Q: What chemical problem does this site on the FHA domain-containing protein from Agaricomycetes pose?

A: Hydrophobic strand residues lie among acidic side chains and an arginine, so a binder must cover nonpolar surface while accommodating both signs of charge. All structures and binding outcomes here come from computation, not measurement.

Q: The target sequence is: MKAPVLVLLPLDDSFLYSEEITLPKSGHVKIGRSCGLATIPDDAHVYFDSEVLSRKHAEVWAKDGKIFIKDTESYNGTFVNGKRLSVEDKASEPCELNSGDFVEFGIDVLGEGGATVHRKISARVICEM

The starting antibody Fv, numbered sequentially along each chain, is: VH: EVQLQQSGTVLARPGTSVKMSCKASGYTFTDFYMHWVKQRPGQGLEWIGSIYPKNGKTNYKQKFKGKAKLTAVTSASTAYMEVNSLTNEDSAVYYCTRILDGTALAYWGQGTLVTVSA VL: DIQMTQTTSSLSASLGDRVTIGCRASQDIRKSVNWYQQKPDGAVRLLIYYARYLHSGVPSRFSGSGSGTHFSLTISNLEQEDIGTYFCHQKIGGRNTFGSGTKLEIK

Predicted structure:
């Protein structure tokens, strides 16, 4: 059987390239902020270049024909369909993802005059099983 | 159901301006960028720019900066485009289109034909 | 900007045929390509997004494939209603570009 795939399609141009994440039979894929030259992508990590994400922000995995996400003690939060998964600095319980859901990492940071200075990462979810 | 209803055909003289409308229904107008696309007779599609109605943020293709002005009236769920200093090169069908929560333009208006003639 | 190239400007096919329309990007865009149909009356609709996903309400005889720089739209079992012009499109970082279009006629 093919490995499950989680596709994250950018909302509002909050990131450039769609992420296509192949989920292993065991283990989690970690999501977090890239730290520039010291950040080397691999199969177990997905990185976003964003000031509002924690370095260890969230995890995604497949289990029993379903795809799950959890917040891993992020400061600014992980949101599924607008609902924050846990309070800041606390891990969440697993949350099932379905095609058509949207996921957000972090929050918008506003400057003087109400203009957005840092943009949250927002994505539409597609689950391929 | 998502619908985009555009204003009617415009016959305009060179050097004038035209303002066309795109009334949205069937979704939360402020949650999505509205895009505008130009098509000259017998030619392909050309992106003009976009507007985020919640805060009025605009993005323009470079050639349309200063030529097109995008606005939105959230209480009326209506986006507008004004094209100034009209020339024959501005004769085209103009479409409004809403993004599908990602990278694709999923919902299209019927188009507004603008004809510029002396 | 990223250029999208459709080298075939028009093609003619028979009812029931399988037709493939190609599109090439000037740089690697992974799978970030969308396909649109414009009917002869000017109406435009989305067919395929992210290279392979069928938009709601689009017949399953439409399919898309490709990655990197080469993409295709396939229409199986052509029907009369498939007359129109087909455009590929990319929207990376808010920079939209369309291919020049491939006009499909049914003989």

What does light-chain G94K, in CDR-L3, do?

A: Predicted affinity rises, and this mutant becomes the parent. Gly94 makes a backbone hydrogen bond to target Asp13, whereas lysine only grazes it. A positive charge may suit this acidic loop, but the contacts don't explain the gain.

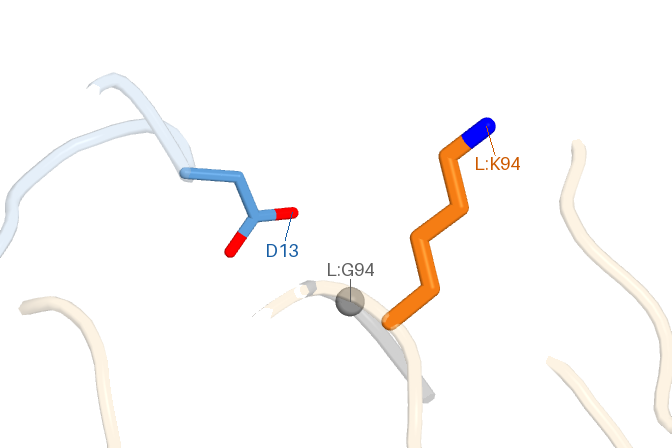
Light-chain G94K beside target Asp13, with old side chains gray, new ones orange and target residues blue. Only one of the repeated predictions is pictured each time, with dashes for its possible hydrogen bonds; a bond that most other predictions lack is treated as absent in the text.

Q: And light-chain R30K with I92L?

A: That mutant is predicted to bind far more weakly, so the parent stays. Position 30 in CDR-L1 still rests on target Tyr17, and position 92 in CDR-L3 on Leu16 and Tyr17. These unchanged contacts leave the loss unexplained.

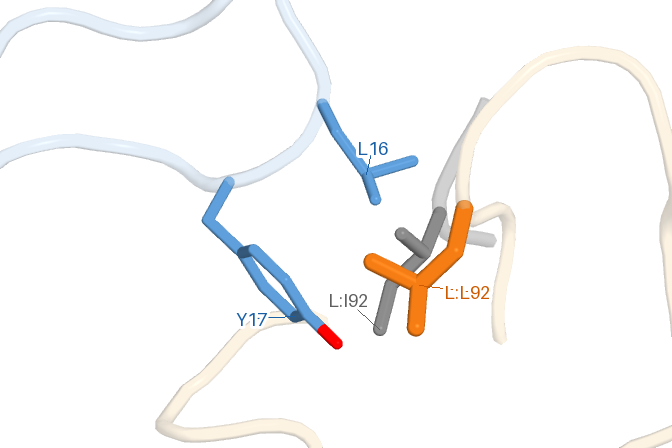
Light-chain I92L with target Leu16 and Tyr17.

Q: What about light-chain R30M and Y50F?

A: They are expected to hurt badly and are dropped. Methionine still meets target Tyr17, but without arginine's charge. In CDR-L2, Phe50 keeps the packing against target Val7, Leu9 and Ser18, yet lacks the hydroxyl to hydrogen-bond with Glu20. Either loss could matter.

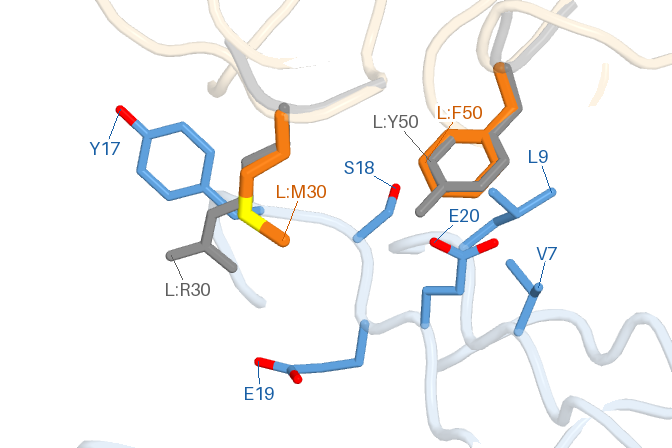
Light-chain Y50F and R30M with target Val7, Leu9, Tyr17, Ser18 and Glu20.

Q: How do heavy-chain D101P and T103I fare in CDR-H3?

A: They are predicted to stabilize the complex, and both carry forward. Asp101 lies against target Leu11 and forms a salt bridge with Arg124; proline instead hydrogen-bonds to Arg124 through the backbone. Thr103 only brushes target Pro10, while isoleucine packs against Arg124. Light-chain Lys91 loses its salt bridge to target Asp13, so a stiffer loop or the new packing may compensate.

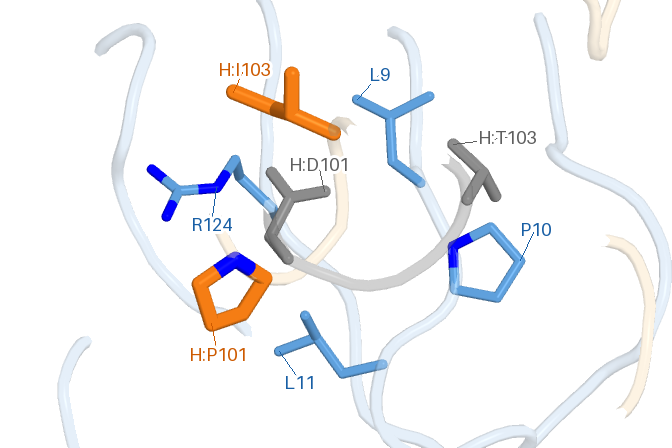
Heavy-chain D101P and T103I near target Leu9, Pro10, Leu11 and Arg124.

Q: What follows from heavy-chain L100E and A104G with light-chain Y53F?

A: This mutant is predicted to bind more tightly and becomes the parent. Leu100 hardly reaches target Arg124, but glutamate forms a salt bridge with it, while heavy-chain Ile103 loses its packing there. Position 104 makes no lasting contact either way. In CDR-L2, Phe53 trades a hydrogen bond to target Glu128 for packing across Val7, Ile126 and Glu128. Light-chain Tyr49 now reaches target Ile126, and the Lys91 bridge returns. Charge pairing and hydrophobic coverage may both contribute.

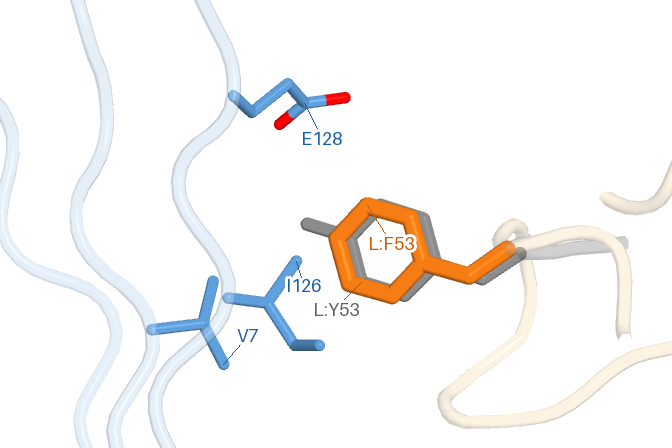
Light-chain Y53F with target Val7, Ile126 and Glu128.

Q: And heavy-chain E100Q with light-chain R52I and G93Y?

A: Predicted affinity falls sharply, so the parent stands. The mutant has no reliable modelled placement. Neutral side chains cannot keep the salt bridges from Glu100 to target Arg124, or from Arg52 to Glu20 and Glu128. Tyrosine might also crowd target Asp13 and Leu16, which Gly93 just skims.

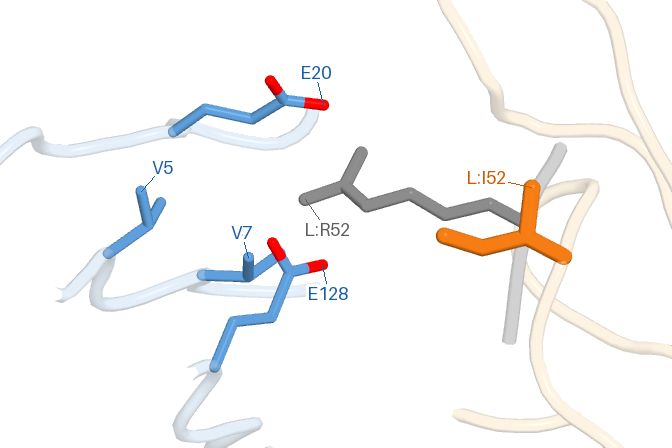
Light-chain R52I near target Val5, Val7, Glu20 and Glu128.

Q: What does light-chain I92L do alone?

A: Predicted affinity is about unchanged, and the parent keeps isoleucine. Both isomers cover target Leu16 and Tyr17. This points to R30K as the trouble in the earlier pair, although the parent has since changed.

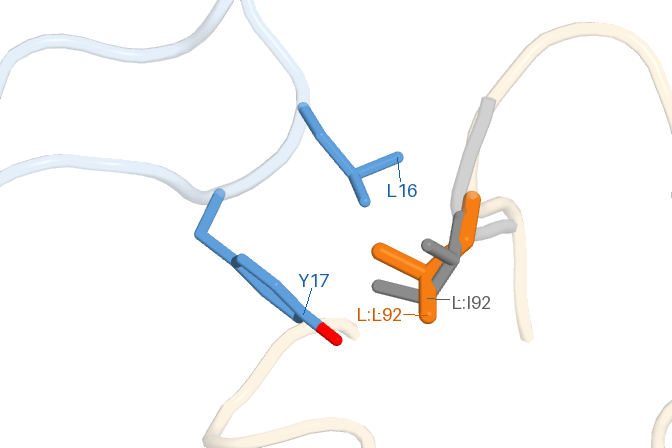
Light-chain I92L against target Leu16 and Tyr17.

Q: What about heavy-chain I103D with light-chain R30V and K31H?

A: They are predicted to destabilize the complex severely and are discarded. The binding geometry is uncertain. In the parent, Ile103 only grazes target Arg124, Arg30 rests on Tyr17, and Lys31 pairs with Glu20. Valine is short and histidine mostly neutral, so CDR-L1 plausibly loses both reach and charge.

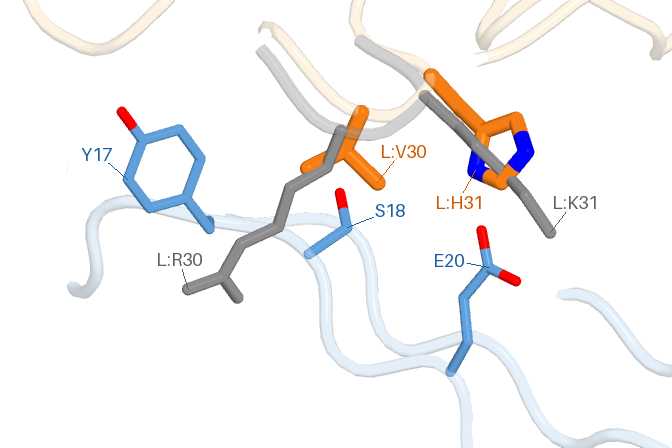
Light-chain R30V and K31H near target Tyr17, Ser18 and Glu20.

Q: And heavy-chain N55D and I99E with light-chain R95S?

A: Together they are expected to help, giving a new parent. These positions, in CDR-H2, CDR-H3 and CDR-L3, make no persistent target contact before or after. Each mutation makes the antibody more negative, but no direct interaction explains the gain.

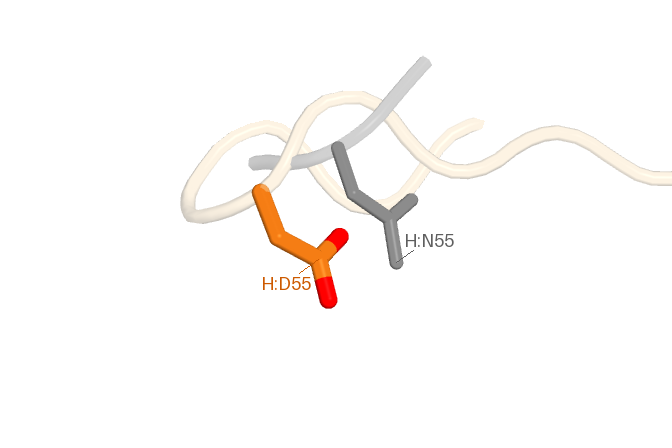
Heavy-chain N55D, with no target residue close enough to draw.

Q: How does heavy-chain Y33N fare with light-chain Q27M and F53K?

A: The mutant is predicted to bind much more weakly and is set aside. In CDR-H1, Tyr33 hydrogen-bonds to target Asp12, a contact the shorter asparagine loses. Position 27 stays marginal to target Tyr17. Lys53 keeps Ile126 and gains a salt bridge to Glu128 but leaves Val7, while light-chain Tyr49 comes off Leu9 and Ile126. The new bridge apparently cannot offset these losses.

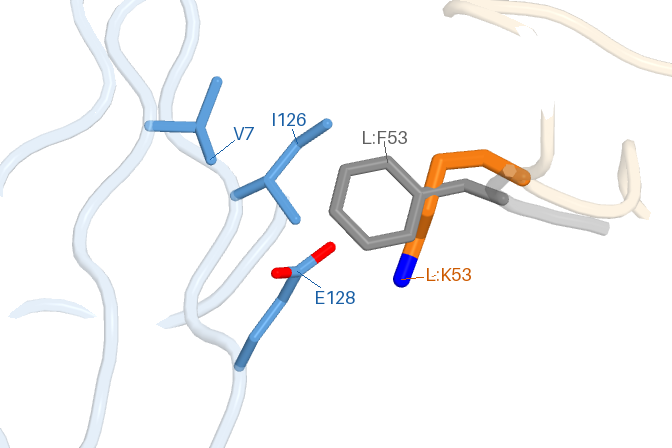
Light-chain F53K with target Val7, Ile126 and Glu128.

Q: What of heavy-chain G102K with light-chain I29L and Y49I?

A: Predicted affinity falls steeply, and none is kept. No dependable arrangement emerges. Gly102 sits close to target Leu9, Pro10, Leu11 and Arg124, where lysine could bring crowding and repulsion. Ile29 only skims target Tyr17, while Y49I removes a framework ring lying on Leu9 and Ile126.

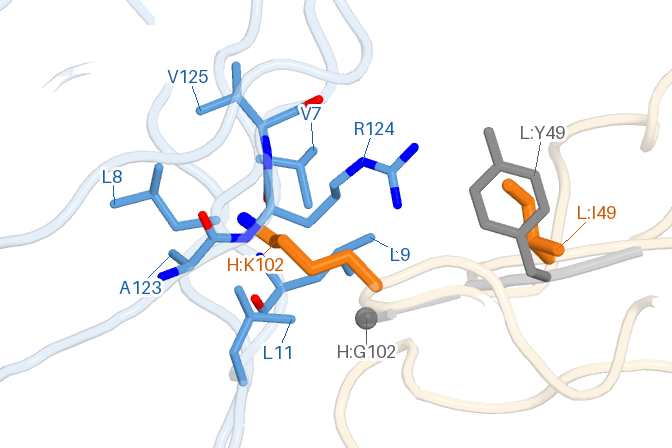
Heavy-chain G102K and light-chain Y49I, overlaid on the parent's pose near target Leu9, Leu11 and Arg124.

Q: And light-chain Y49D by itself?

A: It is predicted to destabilize the complex greatly, so tyrosine stays. Aspartate loses contact with target Leu9 and Ile126, and light-chain Phe53 slips off Glu128. A short, charged side chain appears ill suited to this hydrophobic patch.

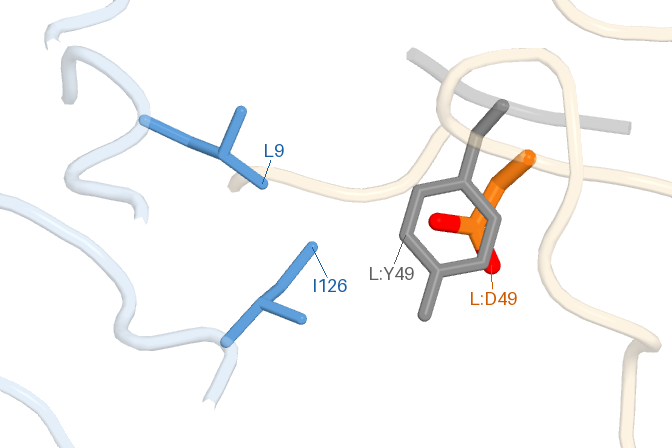
Light-chain Y49D with target Leu9 and Ile126.

Q: What about heavy-chain P101V with light-chain Y50H and F53N?

A: This combination is expected to hurt greatly, leaving the parent in place. Val101 retains proline's contacts with target Phe102 and Arg124 and adds Leu11. His50 still hydrogen-bonds to Glu20, but its packing shifts from Ser18 and Glu20 toward Ile126. Asn53 holds only Ile126. Light-chain Tyr49 loses target Leu9, and Arg52 its bridge to Glu20. Heavy-chain Ile103 regains target Arg124 and light-chain Arg30 bonds to the Ser18 backbone, but thinner aromatic coverage may outweigh these gains.

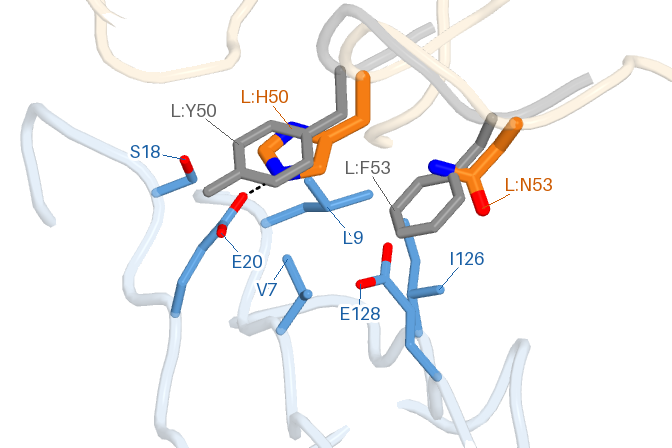
Light-chain Y50H and F53N near target Val7, Leu9, Ser18, Glu20, Ile126 and Glu128.

Q: And heavy-chain E100I with light-chain F53R?

A: Predicted binding is far weaker, and neither is adopted. The mutant's placement is uncertain. Isoleucine cannot form Glu100's salt bridge to target Arg124, and arginine puts charge where Phe53 covers Val7 and Ile126. Either could be responsible.

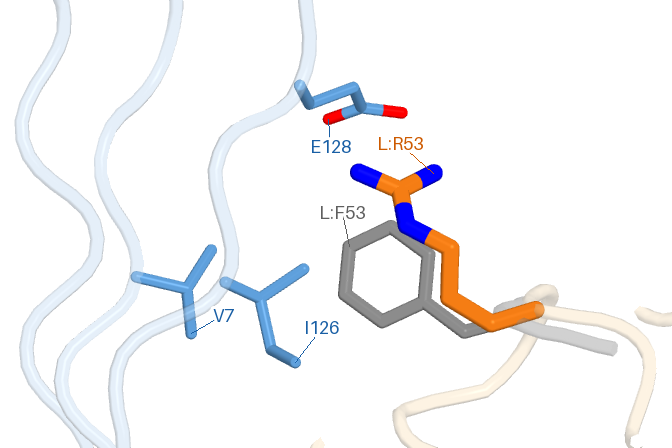
Light-chain F53R, overlaid on the parent's pose near target Val7, Ile126 and Glu128.

Q: Which design is best overall?

A: The one carrying heavy-chain N55D, I99E, L100E, D101P, T103I and A104G, with light-chain Y53F, G94K and R95S. It is predicted to bind far more tightly than the start, with a confidently modelled interface.

Its sequence is: VH: EVQLQQSGTVLARPGTSVKMSCKASGYTFTDFYMHWVKQRPGQGLEWIGSIYPKDGKTNYKQKFKGKAKLTAVTSASTAYMEVNSLTNEDSAVYYCTREEPGIGLAYWGQGTLVTVSA VL: DIQMTQTTSSLSASLGDRVTIGCRASQDIRKSVNWYQQKPDGAVRLLIYYARFLHSGVPSRFSGSGSGTHFSLTISNLEQEDIGTYFCHQKIGKSNTFGSGTKLEIK

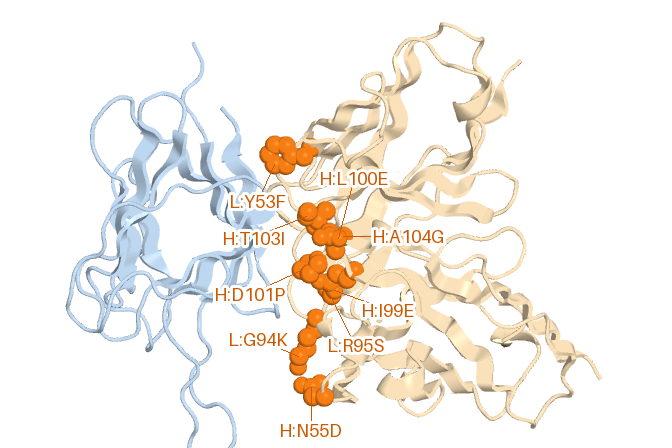
The final complex, target pale blue and binder pale orange, with changed side chains as orange spheres.

Q: What does this target want from a binder?

A: The predictions favor aromatic rings at light-chain 49, 50 and 53 over target Val7, Leu9 and Ile126, with Tyr50 also hydrogen-bonding to Glu20. Around them, light-chain Lys31, Arg52 and Lys91 pair with target Glu20, Glu128 and Asp13. Target Tyr17 suits light-chain Arg30, plus isoleucine or leucine at 92. Heavy-chain Glu100 and Pro101 engage target Arg124, and Tyr33 bonds to Asp12.

The predictions disfavor charged or small polar replacements in the aromatic cluster, removing the surrounding salt bridges, and replacing light-chain Arg30. Only Y49D shows such a loss in isolation; the other warnings rest on combined mutations.